Designing a minibinder for the strand edge of a thioesterase

An exposed β-strand poses a double chemical problem: its backbone needs hydrogen-bond partners to replace water, while the side chains around it need matching shape and charge. On this target, a YbgC/FadM family acyl-CoA thioesterase from Alphaproteobacteria, such a strand lay beside a helix bearing both oily and charged groups.

Target sequence: MSEASPDHRAHVYPLRVYYEDTDAAGIVYYANYLRYAERARTEMMRAMGFSSSAIMAHDGIALGVRRCNVEYQRPAKLDDELRVETCVEKVGGASVDLCQIVRRDAETLVVMDVKLGCMALDGGAARLPAAVRQAFEEHTVDEAKE

Starting 78-residue binder: GDADEWEVLSAEVFTDDDGDRVLHAAFRPAGTDDPAVVIAMRLRRDGDRVTLTIEFDFDGAARYTADVIAAALELLER

Predicted complex (target, then binder):
């Protein structure tokens, strides 16, 4: 039996669904799950020792989404308590592949595969700064035979 | 707030042979000379499951990702 271990591989970002997140039927707009995911990535990087503003100021780069695959399995609703679980799957020279899952209790609501790209603030692709790449590599989920 | 409105420079929305809703679009924050944010989206419905695939042209897109996606989804829903 294989289980993800949140204590060394996944970052957890908790949140509650507010009125502003939902449509007239009380369910979360599709785009807002991507906003939740962005906040979760930001908090994961802060836990790794990196703020977005510091990386921009010191390294002249930003991380942005290059591609994303989102599977909407079940909707979140007003007042739900959610968690966004973020795992690092692969680290390249200029990119990071993440899996981000929105959960309500034990229930999976949305699964996202996200490829982040590193870009120079003055345009064009850039390599990940060594310290940033190393931190992501230390948090990469190993493929275990379990 | 800042550049909250988006100008649509181009948009092509269609339903392909498999029934997927497809968008190819370019956006710019309204009232600016910023480089265009180019986006491709594919929305697939398979029973109760909905899958969204998104790609960005990397030039200039990083800071605007969520807002551009929201604007693009509004175009797909029309």
């Amino acid at each position: 039996m294989s289980e993800a271990s949140p204590d060394h591989r996944a970052h957890v970002y908790p949140l509650r669904v507010y009125y502003e997140d939902t449509d007239a039927a009380g369910i979360v707009y599709y785009a807002n799950y991507l906003r939740y995911a962005e906040r979760a990535r930001t908090e994961m990087m802060r836990a790794m020792g990196f703020s977005s503003s510091a990386i921009m100021a010191h390294d002249g780069i930003a991380l942005g989404v290059r591609r994303c695959n989102v599977e909407y399995q079940r909707p979140a609703k007003l007042d739900d308590e959610l968690r966004v679980e973020t795992c690092v799957e692969k680290v390249g020279g200029a990119s990071v592949d993440l899996c981000q899952i929105v959960r309500r209790d034990a229930e999976t609501l949305v699964v996202m595969d996200v490829k982040l790209g590193c870009m120079a603030l003055d345009g064009g692709a850039a390599r990940l700064p060594a310290a940033v790449r190393q931190a992501f590599e230390e948090h990469t989920v190993d493929e275990a035979k379990e | 707030g800042d550049a909250d409105e988006w100008e649509v420079l181009s948009a092509e929305v269609f339903t392909d042979d498999d029934g997927d809703r497809v968008l190819h679009a370019a956006f710019r924050p309204a009232g600016t000379d910023d480089p265009a944010v180019v986006i491709a989206m594919r929305l697939r419905r398979d029973g109760d499951r909905v899958t969204l695939t998104i790609e960005f042209d990397f030039d200039g897109a990083a800071r605007y990702t969520a807002d551009v996606i929201a604007a693009a989804l509004e175009l797909l829903e029309r």

The binder's fourth strand paired with the target backbone at Arg66, Cys68, Val70 and Tyr72, while its helix met target Tyr30, Ala31, Leu34 and Arg35. All structures and binding effects described here were computed, not measured. Each mutant was built on the best design so far, called the working design, and compared with it. Mutations always refer to the binder.

1. F58M+I69R changed a strand residue that rested on target Met119 and a helix residue that rested on target Leu34. Predicted binding was reduced. Met58 only grazed Met119, while Arg69 reached target Val65 and formed a salt bridge with target Glu38, but also approached the like charge of target Arg41. Repulsion and lost hydrophobic packing may have outweighed the new ion pair.

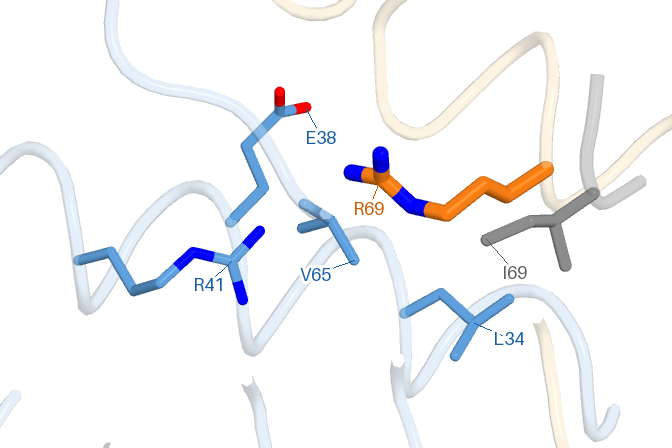
I69R near target Leu34, Glu38, Arg41 and Val65, with the old side chain in gray, the new one in orange and target residues in blue. Here and below, any dashes link polar atoms that lie close in one sampled model; the text counts only contacts that most of the models share.

2. L52W+F58V replaced Leu52, which hydrogen-bonded to the backbone of target Val70 and leaned on target Tyr72, along with the phenylalanine on target Met119. The calculation strongly disfavored this mutant. Trp52 kept the backbone bond but packed against target Leu34 and Val70 instead, Val58 made no lasting contact, and binder Thr53 lost its hydrogen bond to target Asn69. The bulky indole may have disturbed the fit between the strands.

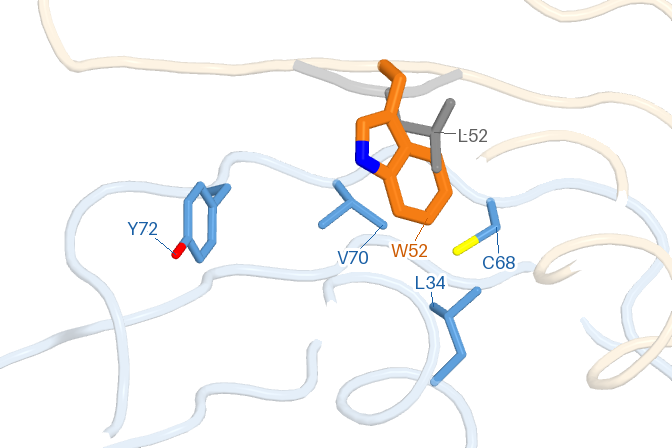
L52W among target Leu34, Cys68, Val70 and Tyr72.

3. F56L+A62P altered Phe56, which covered target Val65 and bonded to the backbone of target Arg66, and loop residue Ala62, which brushed target Leu63 and Gly64. Predicted binding improved, and this became the working design. Leu56 preserved both interactions, Pro62 settled against target Ala62 and Met119, and binder Asp57 gained a salt bridge with target Arg66. Proline restricts the backbone and may have steadied the loop, though neither mutation was tested alone.

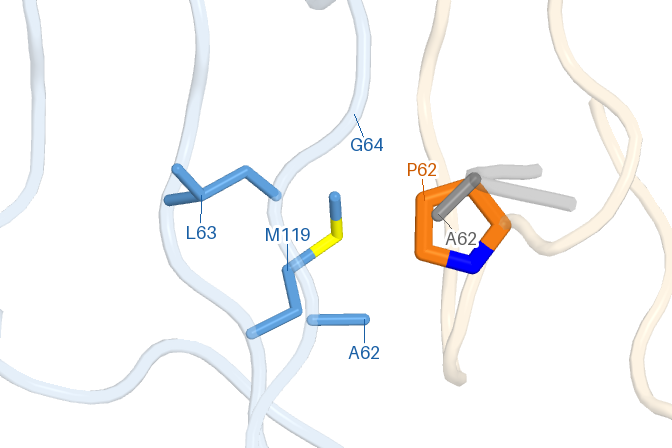
A62P beside target Ala62, Leu63, Gly64 and Met119.

4. In E55D+I69W+A70I, the outgoing Ile69 had packed on target Leu34, Glu55 had skimmed target Arg66 and Arg67, and Ala70 had skimmed target Ala31 and Arg35. Predicted affinity was lower. Asp55 paired with target Arg67, Trp69 spanned target Leu34 and Val65, and Ile70 reached target Arg35, but binder Asp57 lost its salt bridge. Despite the added contacts, two larger side chains may have kept the binder helix from seating well.

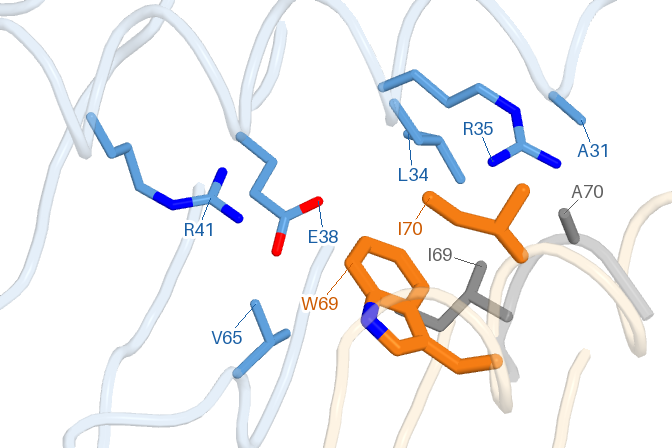
I69W and A70I facing target Ala31, Leu34, Arg35, Glu38 and Val65.

5. T51M+L56D+F58M swapped three strand residues: Thr51 lay on target Glu71, Leu56 on target Val65, and Phe58 on target Arg66 and Met119. Predicted binding was essentially unchanged, although the binder shifted position. Met51 stayed on Glu71, Met58 had no stable contact, and Asp56 took over from binder Asp57 in pairing with Arg66. New contacts from binder Arg63 to target Gly64 and Met119 may have offset the losses.

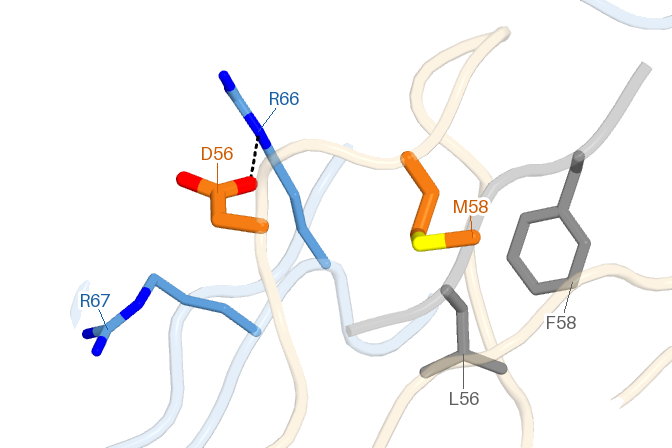
L56D and F58M near target Arg66 and Arg67, with the old binder superimposed on the new pose.

6. L52F+I69K+A70F replaced the leucine on target Tyr72, the isoleucine on target Leu34 and the alanine near target Ala31 and Arg35. This mutant was expected to be a much weaker binder. Phe52 packed on target Val70 and Tyr72, but Lys69 and Phe70 made only glancing contact, and the salt bridges from binder Asp57 and Asp67 disappeared. Placing a charge where isoleucine had covered Leu34 was one plausible cost, and crowding by the two rings another.

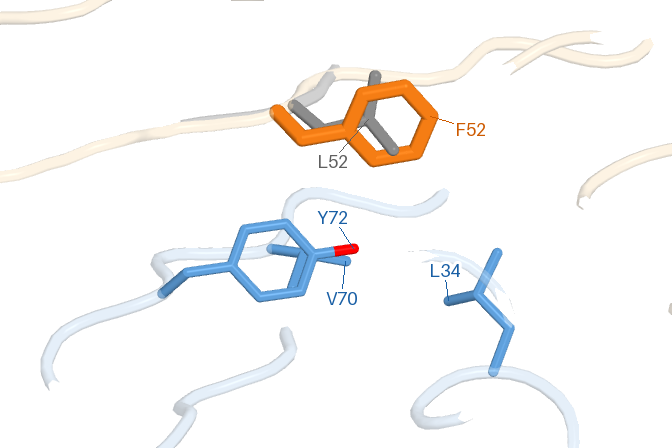
L52F with target Leu34, Val70 and Tyr72.

7. E5D+T65S shortened Glu5, which had no regular target partner, and Thr65, which lightly touched target Glu38, Gly64 and Val65. The calculation showed no real preference. Asp5 remained out of contact and Ser65 just reached Glu38, suggesting that the threonine methyl group had contributed little.

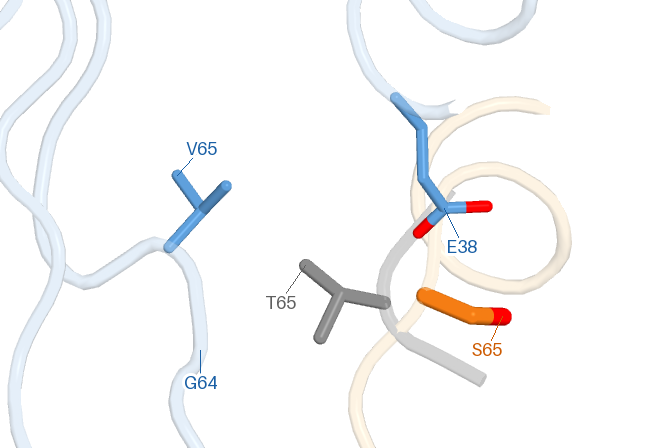
T65S near target Glu38, Gly64 and Val65.

8. T65S+D67S combined the same threonine mutation with replacement of Asp67, the salt-bridge partner of target Arg35. Predicted affinity stayed about level. Both serines made only faint contact, and binder Glu55 came to rest on target Arg67. The Asp67 bridge thus appeared dispensable, perhaps because surface ion pairs gain little over their interactions with water.

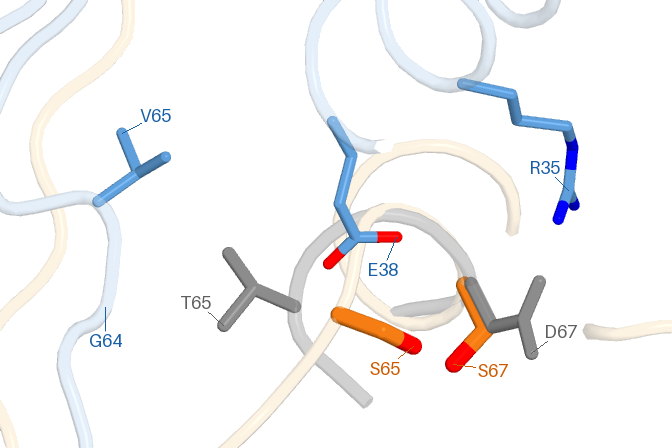
T65S and D67S opposite target Arg35, Glu38, Gly64 and Val65.

9. F58L+D59E+A61S changed the phenylalanine on target Arg66 and Met119, plus two loop residues at the margin, Asp59 near target Gly123 and Gly124 and Ala61 near target Leu121. Predicted binding held steady. Leu58 retained Met119, Ser61 grazed it, Glu59 lost touch with the target, and the binder's Asp57 bridge broke. This end of the interface seemed forgiving.

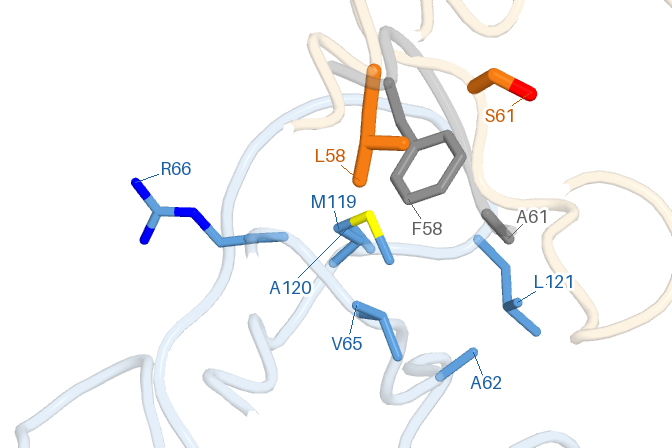
F58L and A61S around target Arg66, Met119, Ala120 and Leu121.

10. F58W+G60F+L73F enlarged Phe58 on target Arg66 and Met119, Gly60 at the fringe of target Met119, Ala120 and Gly123, and Leu73 on target Ala31. The mutant was neither favored nor disfavored by the calculation. Trp58 spread across target Gly64, Val65, Arg66, Gly117 and Met119 and hydrogen-bonded to the Val65 backbone. Phe73 added target Tyr30, while Phe60 found no partner. The richer contacts did not explain the flat result.

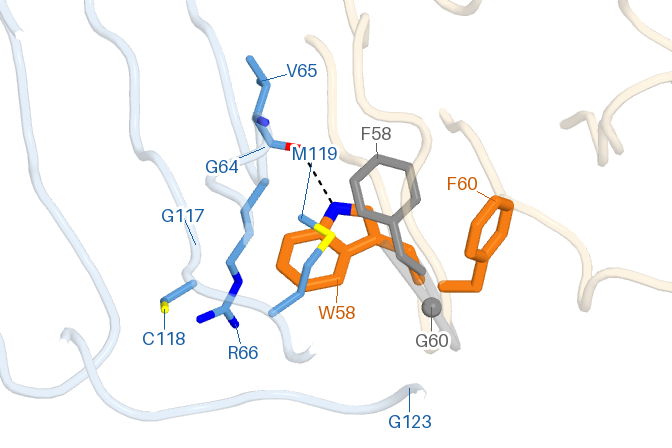
F58W and G60F with target Gly64, Val65, Arg66, Gly117, Met119 and Gly123.

11. T53S+F58A+A61L altered Thr53, hydrogen-bonded to target Asn69, Phe58, lying on target Arg66 and Met119, and Ala61, just touching target Leu121. Again, predicted affinity hardly moved. Ser53 lost the hydrogen bond, Ala58 scarcely reached Met119, and Leu61 made no consistent contact. Apparently neither that bond nor a large side chain at binder position 58 was essential.

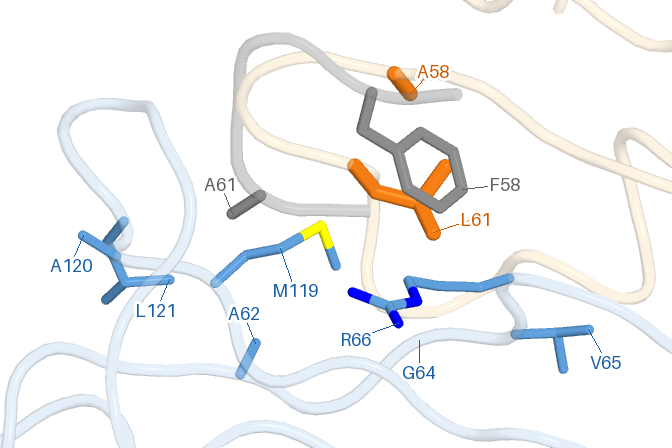
F58A and A61L near target Val65, Arg66, Met119 and Leu121.

12. I54Q+G60A+I69V changed Ile54, which both packed on target Cys68 and bonded to its backbone, the peripheral Gly60, and Ile69 on target Leu34. Predicted binding fell sharply. Gln54 kept both Cys68 interactions, Ala60 had no partner, and Val69 only brushed Leu34. Binder Leu52, Thr53 and Leu56 also lost contacts along the target strand. A polar amide among hydrophobic neighbors, combined with a shorter helix side chain, probably loosened the center of the interface.

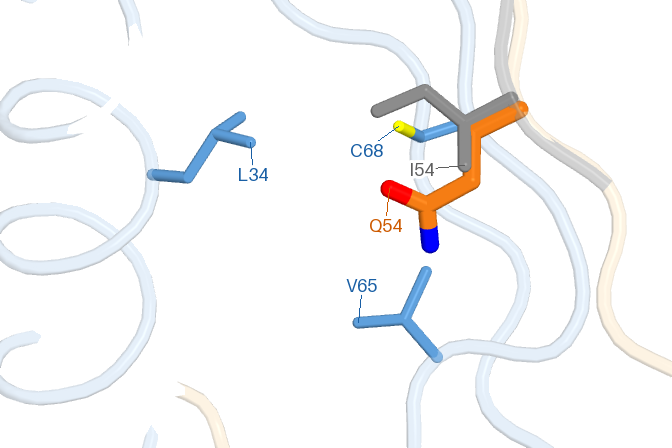
I54Q among target Leu34, Val65 and Cys68.

13. L56F+F58W+A66V replaced Leu56 on target Val65, Phe58 on target Arg66 and Met119, and Ala66, which lay on target Arg35 and bonded through its backbone to target Glu38. Predicted binding was comparable to that of the working design. Phe56 covered Val65 and Arg66, Trp58 again bonded to the Val65 backbone, and Val66 touched target Leu34, Arg35 and Glu38, while the binder's Asp57 bridge was lost. Restoring phenylalanine at no evident cost hinted that proline had mattered more in mutant 3.

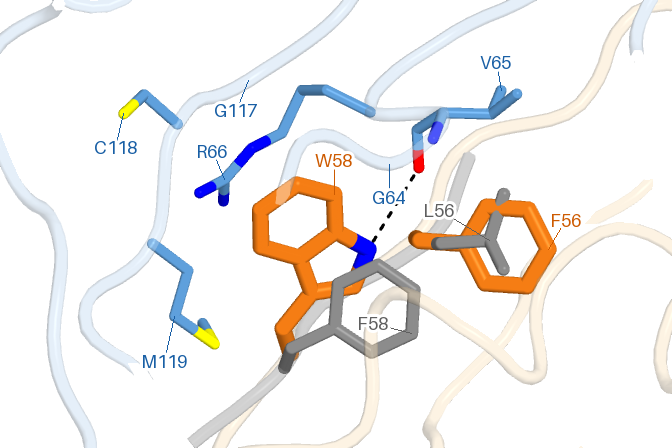
L56F and F58W beside target Gly64, Val65, Arg66, Gly117 and Met119.

14. L43M+F58W+T65S changed Leu43, a third-strand residue with no persistent target contact, Phe58 on target Arg66 and Met119, and Thr65, loosely touching target Glu38, Gly64 and Val65. The calculation favored this mutant, which became the working design. Met43 reached target Tyr30, Trp58 bonded to the Val65 backbone while resting on Met119, and Ser65 packed on Val65. Since F58W and T65S had each appeared in neutral mutants, the flexible methionine was a likely contributor, but the combination may have been needed.

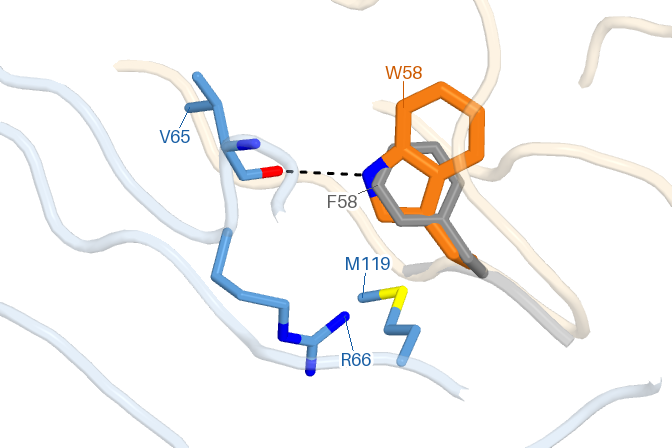
F58W with target Val65, Arg66 and Met119.

15. S10A+A30R changed binder Ser10 and Ala30, neither of which had sustained contact with the target. Predicted affinity remained about the same. The new side chains also stayed clear of the interface, which probably accounted for the lack of effect.

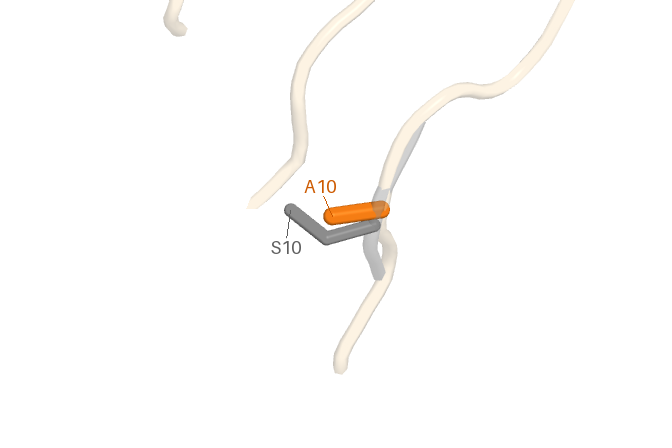
S10A, with no target residue close enough to be drawn.

16. L52V+P62I+D67Y replaced the leucine on target Tyr72, the proline now lightly touching target Ala62, Leu63 and Gly64, and the aspartate paired with target Arg35. The calculation predicted far weaker binding. Val52 kept the leucine's contacts, Ile62 merely skimmed the surface, and Tyr67 had no partner. Binder Ala66 also lost its hold on target Arg35 and Glu38. Losing the Asp67 bridge had been tolerated in mutant 8, so a poorer fit at 52, a looser loop or the bulk of tyrosine seemed likelier causes.

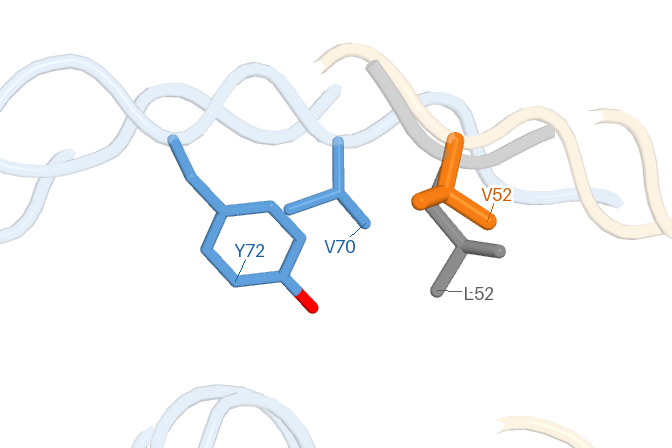
L52V next to target Val70 and Tyr72.

17. L52Y+L56I+E77Q altered Leu52 on target Tyr72, Leu56 on target Val65, and Glu77 at the edge of target Tyr30. A weaker binder was predicted. Ile56 and Gln77 behaved like their predecessors, while Tyr52 packed on both target tyrosines. However, binder Met43 lost Tyr30 and binder Val50 lost Tyr72, suggesting that the new ring displaced its neighbors.

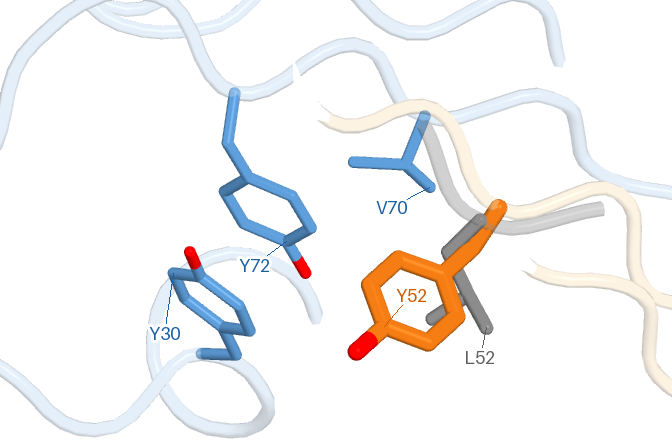
L52Y with target Tyr30, Val70 and Tyr72.

18. L52Y+P62W paired the same replacement of the leucine on target Tyr72 with a change to the proline beside target Ala62, Leu63 and Gly64. Predicted binding was reduced. Trp62 packed broadly on target Met56, Ala62, Met119 and Leu121, and Tyr52 again met both tyrosines. Binder Met43 once more lost Tyr30, and Val50 lost both rings, strengthening the inference that tyrosine crowded this cluster.

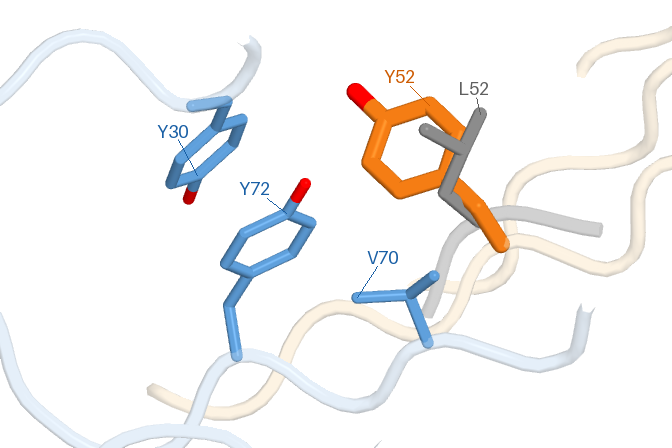
L52Y alongside target Tyr30, Val70 and Tyr72.

The best design was mutant 14, carrying L43M+F56L+F58W+A62P+T65S. Its interface was predicted with confidence, and it was expected to be a stronger binder than the starting design.

Final sequence: GDADEWEVLSAEVFTDDDGDRVLHAAFRPAGTDDPAVVIAMRMRRDGDRVTLTIELDWDGAPRYSADVIAAALELLER

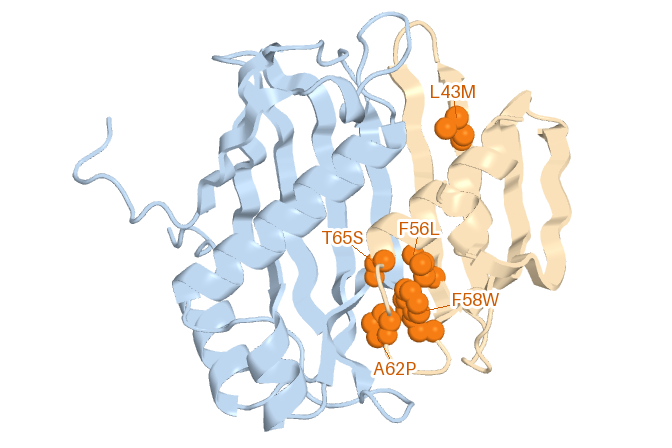
The final complex, with the target in pale blue, the binder in pale orange and side chains that differ from the start as orange spheres.

For this target, the predictions favored a paired strand backed by snug, medium-sized hydrophobic side chains. Binder residues 50, 52, 54 and 56 bonded to the backbone of target Tyr72, Val70, Cys68 and Arg66. Binder Met43, Val50, Leu52 and Leu73 covered the patch around target Tyr30 and Tyr72, while Ile54 met target Cys68 and Ile69 met target Leu34. Leu52, Ile54 and Ile69 looked most worth keeping: every mutant that changed one was disfavored, although always with other mutations present.

Toward the loop, the predictions favored proline at binder position 62. Trp58 offered a hydrogen bond to the backbone of target Val65, but that position tolerated even alanine, and position 56 accepted leucine, phenylalanine or aspartate. The salt bridges from binder Asp57 and Asp67 appeared optional. The calculations argued against aromatic rings or valine at 52, glutamine at 54, and positive charge or a change of size at 69. Extra contacts alone did not reliably raise predicted affinity, particularly when a larger side chain gained them at its neighbors' expense.